Designing a minibinder against ribonuclease VapC

The target was the bacterial ribonuclease VapC.

Target sequence: MIGLDTNILVYAFDSRSMHHEEGIALLHRLAEGTGPFALFWPSLHEFLRVVTHPRVFSPPADTREALAWLEVLLQSPSAMLATETPRHREVLERVLLESDVRGNLVYDARLVALALQHGVDEILTVDGDFARFPQIRWRNPFRGGRGPLRTRQRQAPVRRRTTARR

Starting binder sequence: MKKRLTEEQLEEFVEEAEAFKRKKPYYKPVLTELIEDIEDADDLDAANDVIYENADIVLFMLEQFPDEVFAELKEDLEEAEDED

A model of the two together, with the target as the first chain:
Amino acid sequence: MIGLDTNILVYAFDSRSMHHEEGIALLHRLAEGTGPFALFWPSLHEFLRVVTHPRVFSPPADTREALAWLEVLLQSPSAMLATETPRHREVLERVLLESDVRGNLVYDARLVALALQHGVDEILTVDGDFARFPQIRWRNPFRGGRGPLRTRQRQAPVRRRTTARR
Amino acid sequence: MKKRLTEEQLEEFVEEAEAFKRKKPYYKPVLTELIEDIEDADDLDAANDVIYENADIVLFMLEQFPDEVFAELKEDLEEAEDED
Repeated sequence: MIGLDTNILVYAFDSRSMHHEEGIALLHRLAEGTGPFALFWPSLHEFLRVVTHPRVFSPPADTREALAWLEVLLQSPSAMLATETPRHREVLERVLLESDVRGNLVYDARLVALALQHGVDEILTVDGDFARFPQIRWRNPFRGGRGPLRTRQRQAPVRRRTTARR
Repeated sequence: MKKRLTEEQLEEFVEEAEAFKRKKPYYKPVLTELIEDIEDADDLDAANDVIYENADIVLFMLEQFPDEVFAELKEDLEEAEDED
């Protein structure tokens, strides 16, 4: 089962993002798919903070708009809202001890612990810091980060046309 | 009463803001503006005023950065937001 980090939701929500169309297409495939996907409650909370903040989002979404957008996603029978279980402290401690965690990575360790509590084995995120956690796989689903595995050339392209040639 | 960063602590704060900007791309425009306003401040007191003027964004960053160096700053920013 895959789980979605905040940045995937924000990019899919933001019609001005270069990742908007890919984000929407990803959420569509997950919502119409036959397997479950996880939405993490702390990531939904962060999403709401981001998209309603007038200095981060211009113009900011109002709260009703942001909640209505999430509701569409949460209505999918494939969506699972992941929150902390009674095992969270134990799982988090194990993640922290097994990983070389410091600074901002403690927040990421919380998300990894949530993932493990719910049988999530891959987190979709643009945040490459998740590579520090051996307990979980991570993948950037966007073309710049998940291009067709031609790792020998980073193609952050310019893609809009890239074909390029140079 | 309110915590005022020293010059060295301010440099560390800016380094952490730059790292957070790279980690959270959707905050990039506002954190770029914050860092520029800090670096363009006339003196250390003015730079600290910029931090307090941007408490919401700074608190969001500090909640995800458990460095004890800024723990007192975080508490003072939380108090400022609790006062209407």

All structures and effects on binding described here were computational predictions, not measurements.

The first mutant was E33D/P66Y. The binder's Glu33, in helix 2, formed a salt bridge with target Arg55, and its loop residue Pro66 rested against target Gly103 and Val106. When we introduced these changes, predicted binding held steady, and the starting design was kept. The shorter Asp33 had no lasting contact, and Tyr66 only brushed target Gly103 and Asn104, suggesting that neither original interaction was essential.

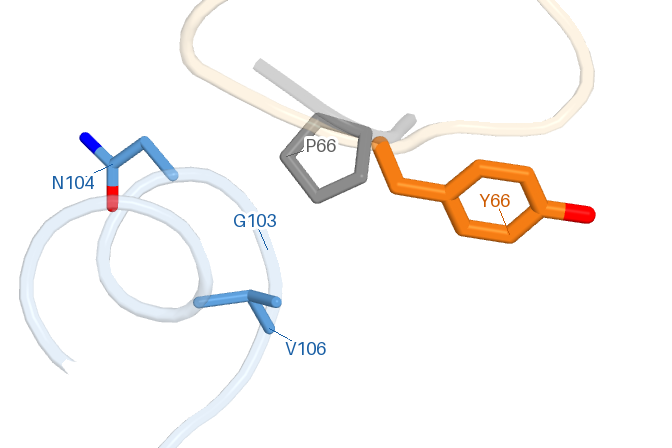
P66Y near target Gly103, Asn104 and Val106, with the old side chain gray, the new one orange and target residues blue. Here and below, any dashes link polar atoms that lie close in one sampled model; the description keeps to bonds found in a majority of the models.

K23H/I57M changed Lys23 in helix 1, which formed salt bridges with target Asp108, Asp127 and Asp129, and Ile57 in helix 3, which lay against target His53. This mutant was predicted to bind worse than the starting design. It could not be placed reliably on the target. Histidine, short and mostly uncharged, would probably serve an acidic cluster poorly, although I57M may have contributed.

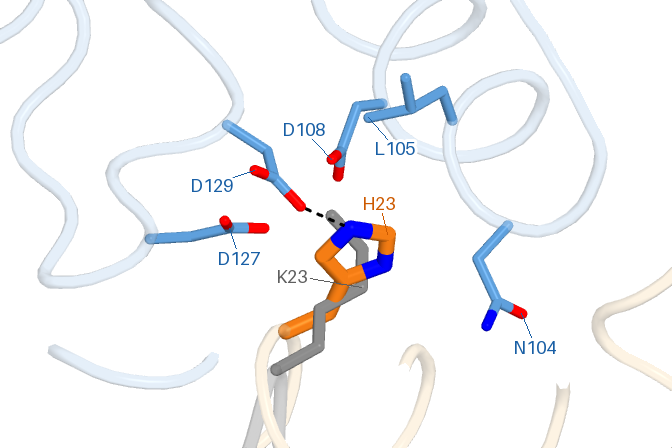
K23H with target Asp108, Asp127 and Asp129.

Y26M/Y27M replaced neighboring tyrosines in helix 2. Tyr26 contacted target Asn7, Val10 and Val50 and hydrogen-bonded to Glu46, while Tyr27 covered target Val50 and Val56. The computed consequence for complex formation was a large loss. No trustworthy binding arrangement emerged. Flexible methionines presumably could not replace the broad rings on this largely nonpolar patch, and they lack the tyrosine hydroxyl.

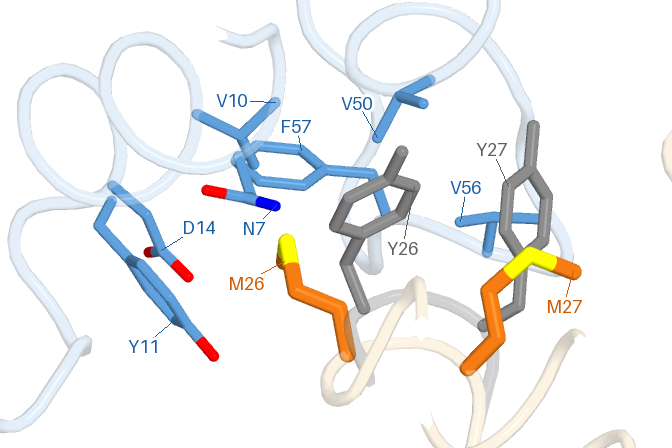
Y26M/Y27M with target Asn7, Val10, Val50 and Val56.

E16Q/F60L changed Glu16 in helix 1, which had no persistent target contact, and Phe60 in helix 3, which leaned on target Arg49. Where these changes were made, predicted affinity climbed, giving a new best design so far. The binder shifted, with Leu60 touching target Arg49 and His53 and Gln16 grazing target Asn104. The smaller leucine may have fitted better, but its effect could not be separated from that of removing a negative charge.

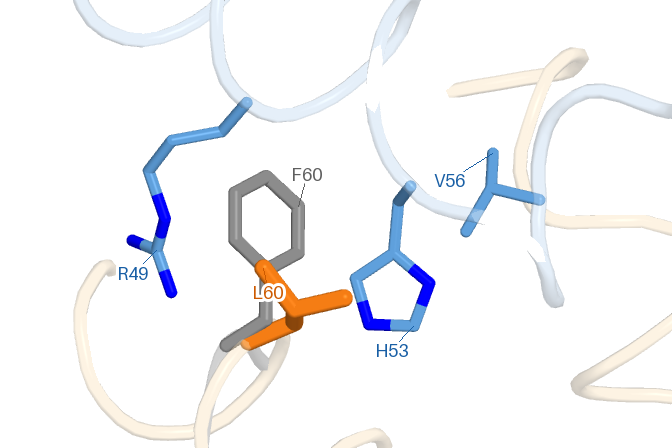
F60L with target Arg49, His53 and Val56, the old binder overlaid on the new pose.

On that background, E8L/D56V altered Glu8 in helix 1, which made no stable contact, and Asp56 in helix 3, which now formed a salt bridge with target Arg55. Once these changes were made, the binder was expected to grip far more loosely than the best design so far. Its placement was uncertain. Valine cannot pair with arginine and is a poor helix former, either of which could have mattered.

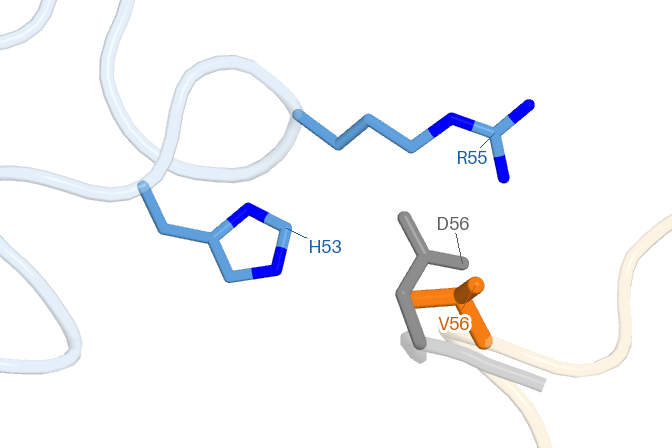
D56V with target His53 and Arg55.

E12D/Y26L changed Glu12 in helix 1, which lacked a steady partner, and Tyr26, which lay on target Asn7, Val10 and Val50. With this pair in place, modelled binding was weaker than for the best design so far. The binder moved, and Leu26 touched target Asn7, Val10 and Tyr11. Binder Tyr27 gained a hydrogen bond to target Glu46, while binder Leu60 left target His53. Leucine apparently preserved only part of the ring's fit.

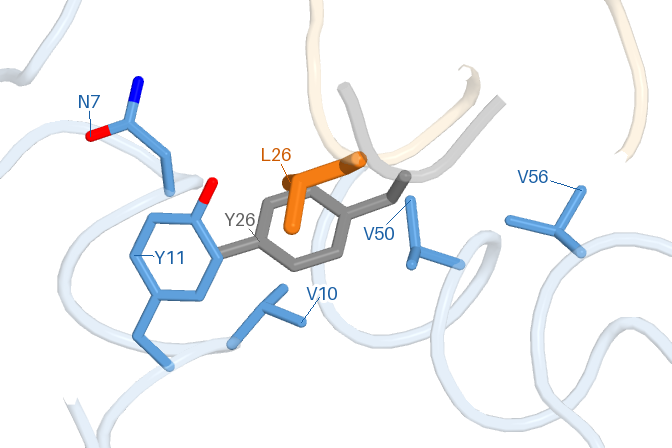
Y26L with target Asn7, Val10, Tyr11 and Val50.

A19D/L60I changed Ala19 in helix 1, which skimmed target Asn104, and Leu60, which contacted target Arg49 and His53. When we introduced them, we saw tighter predicted binding, and both were carried forward. In a shifted pose, Asp19 hydrogen-bonded to Asn104, Ile60 stayed on Arg49, and binder Arg22 gained a salt bridge with target Asp129. The added polar contacts, the shape of isoleucine, or both may have helped.

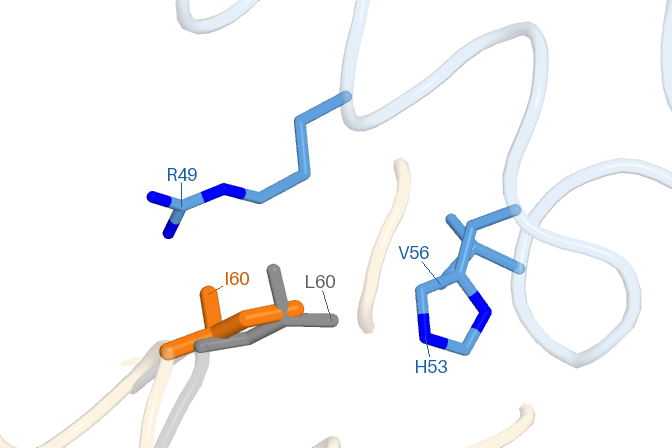
L60I with target Arg49, His53 and Val56.

I60L/F65M changed Ile60, which rested on target Arg49, and the loop residue Phe65, which rested on target Asn104. This mutant was predicted to bind worse than the best design so far. Binder Leu60 and Asp56 picked up target His53, and Met65 made a backbone hydrogen bond with target Tyr107, but binder Gln64 lost its hydrogen bond to target Glu46. The new contacts apparently did not make up for what was disturbed.

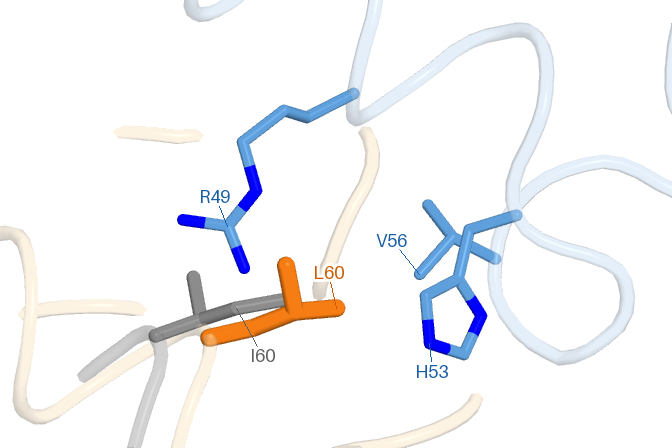
I60L with target Arg49, His53 and Val56.

R22D/I60L reversed the charge of Arg22 in helix 1, the partner of target Asp129, and replaced Ile60 beside target Arg49. The predicted consequence was a large loss of binding. The binder shifted, and although Leu60 reached target His53 and the loop added packing, Asp22 found no partner. Binder Lys23 lost target Asp127, and binder Gln64 lost target Glu46. Repulsion between Asp22 and the acidic cluster was a likely contributor.

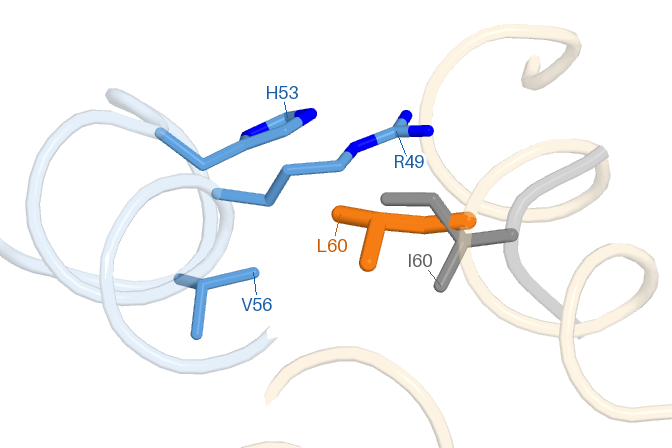
I60L beside target Arg49, His53 and Val56.

K28E/I60L changed Lys28 in helix 2, which had no sustained target contact, along with Ile60 on target Arg49. Where this pair was introduced, computed affinity slipped. Glu28 likewise had no partner and Leu60 still touched Arg49, so the contacts did not explain the result. Every return to leucine had fared worse, hinting that isoleucine suited this site, though each had come with another change.

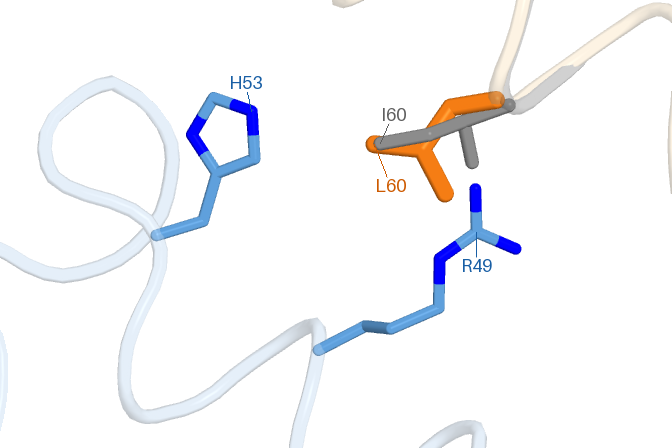
I60L with target Arg49 and His53.

Y26R/I57L replaced Tyr26, which lay on target Asn7, Val10 and Val50 and hydrogen-bonded to Glu46, and Ile57, now against target Arg55. Once both were changed, the predicted grip was far looser than that of the best design so far. No dependable pose was found. Placing a charge against the target's valines was plausibly costly, though I57L was not tested separately.

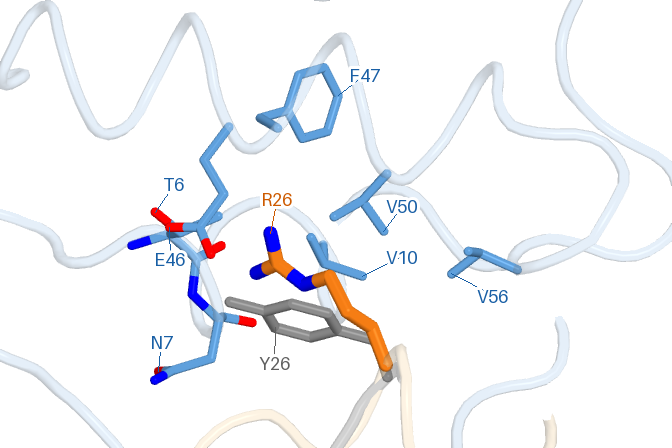
Y26R overlaid on the earlier design's pose, with target Asn7, Val10, Glu46 and Val50.

K23R/D56L changed Lys23, which paired with target Asp108, Asp127 and Asp129, and Asp56, which paired with target Arg55. With these changes in place, binding was predicted to be far weaker than for the best design so far. The complex was too uncertain to interpret. Arginine kept the charge, but its bulkier tip may not have fitted the cluster, and leucine could not supply a salt bridge to Arg55.

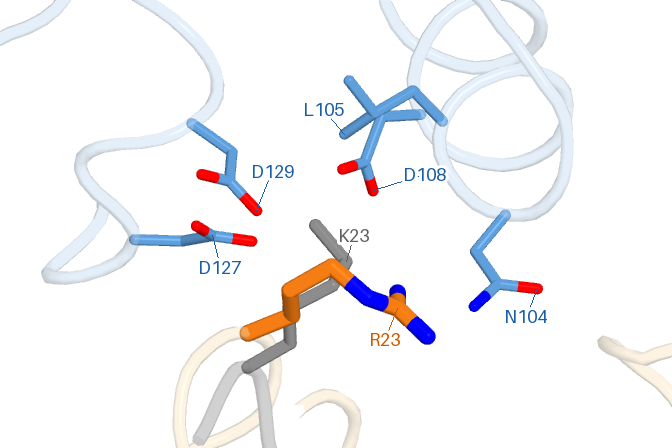
K23R with target Asp108, Asp127 and Asp129.

N54Q/E63F altered helix 3, where Asn54 hydrogen-bonded to target Arg55 and Glu63 formed a salt bridge with target Arg49. When we introduced this pair, modelled binding became much looser. Gln54 kept the bond to Arg55, while Phe63 made a backbone hydrogen bond with target Tyr107, and binder Gln64 lost target Glu46. Giving up the charge pair with Arg49 seemed the likeliest cost.

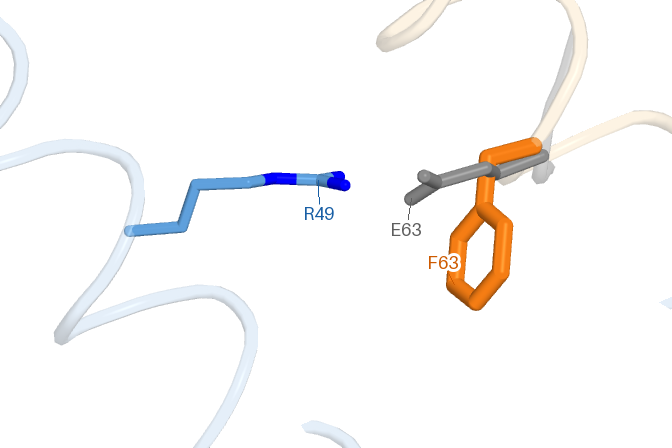
E63F with target Arg49, the old binder overlaid on the new pose.

D56T/I60E changed Asp56, the partner of target Arg55, and Ile60, which lay along target Arg49. This mutant was expected to bind worse than the best design so far. In a shifted pose, Glu60 formed a salt bridge with Arg49 and a hydrogen bond to target His53, but Thr56 only grazed His53 and Arg55, and binder Gln64 lost target Glu46. The new charge pair perhaps could not repay the loss of the old one.

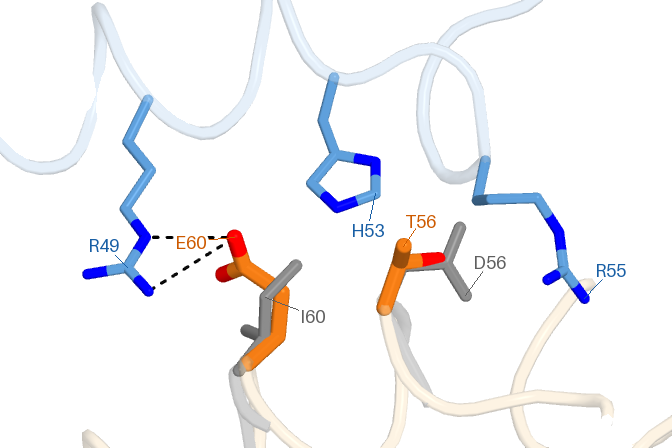
D56T/I60E with target Arg49, His53 and Arg55, the old binder overlaid on the new pose.

I60G/F65H changed Ile60, against target Arg49, and Phe65, against target Asn104. The computed effect on complex formation was a large loss. Gly60 hardly reached Arg49, His65 touched and hydrogen-bonded to Asn104, and binder Gln64 again lost target Glu46. Glycine removes a packing surface and tends to destabilize helices, which probably outweighed the contacts gained.

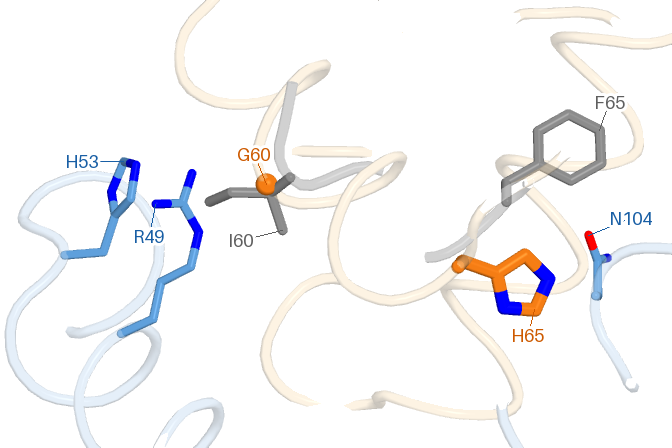
I60G/F65H with target Arg49, His53 and Asn104.

Q64I/F65M changed Gln64 in helix 3, which hydrogen-bonded to target Glu46 and leaned on target Tyr107, and Phe65 on target Asn104. Where these changes were made, predicted affinity climbed, and this became the best design so far. Ile64 stayed on Tyr107, Met65 only brushed Asn104, and binder Pro66 settled against target Gly103. A nonpolar side chain may have suited the tyrosine ring better. The Gln64 hydrogen bond was dispensable here, a caution against blaming earlier losses on it alone.

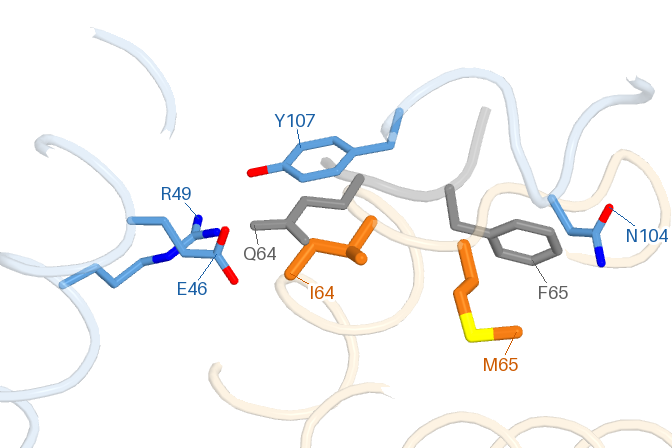
Q64I/F65M with target Glu46, Arg49, Asn104 and Tyr107.

K23N/E63D changed Lys23, still paired with target Asp108, Asp127 and Asp129, and Glu63, paired with target Arg49. Once these changes were made, the binder was predicted to hold far more loosely than the best design so far. Asp63 kept its salt bridge, but Asn23 scarcely reached Asp127 and Asp129. The binder shifted, its Arg22 losing Asp129 and its Lys24 switching from target Glu46 to Asp108. This pointed to the missing lysine as the likelier cause.

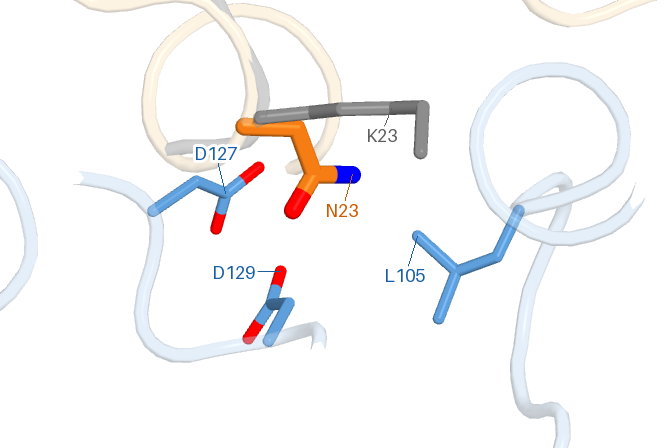
K23N with target Leu105, Asp127 and Asp129, the old binder overlaid on the new pose.

The best design overall carried E16Q/A19D/F60I/Q64I/F65M. It was predicted to bind far better than the starting design, with a confidently modelled interface.

Final binder sequence: MKKRLTEEQLEEFVEQAEDFKRKKPYYKPVLTELIEDIEDADDLDAANDVIYENADIVLIMLEIMPDEVFAELKEDLEEAEDED

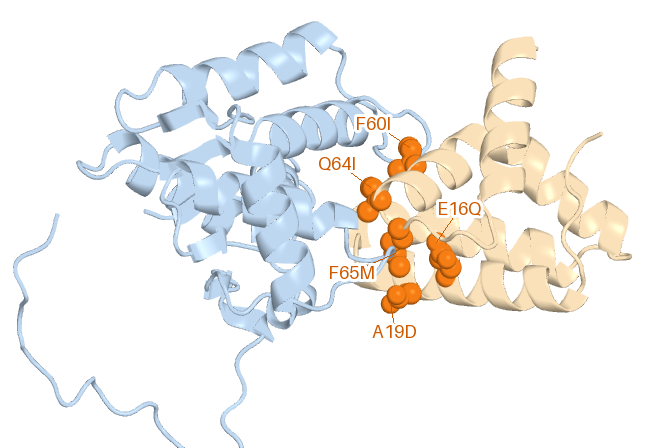
The final complex, with the target pale blue, the binder pale orange and side chains that differ from the start as orange spheres.

Taken together, the predictions favored a binder that matched the target's charged patches. On the acidic side, they favored Lys23 against target Asp108, Asp127 and Asp129, with Arg22 also reaching Asp129 and the untested Lys24 meeting target Glu46. On the basic side, they favored the binder's acidic Asp56 and Glu63 against target Arg55 and Arg49, respectively, with a hydrogen bond from Asn54 to Arg55. For packing, they favored aromatic Tyr26 and Tyr27 over target Val10, Val50 and Val56, and branched, nonpolar Ile60 and Ile64 against target Arg49 and Tyr107.

The predictions argued against replacing the binder's Lys23, even with arginine, reversing the charge at position 22, removing the acids at 56 or 63, trading away the tyrosine rings, or putting glycine at 60. Binder positions 33 and 66 appeared more tolerant. Because the changes always came in pairs, these preferences remained inferences, and extra contacts alone were no guarantee of stronger predicted binding.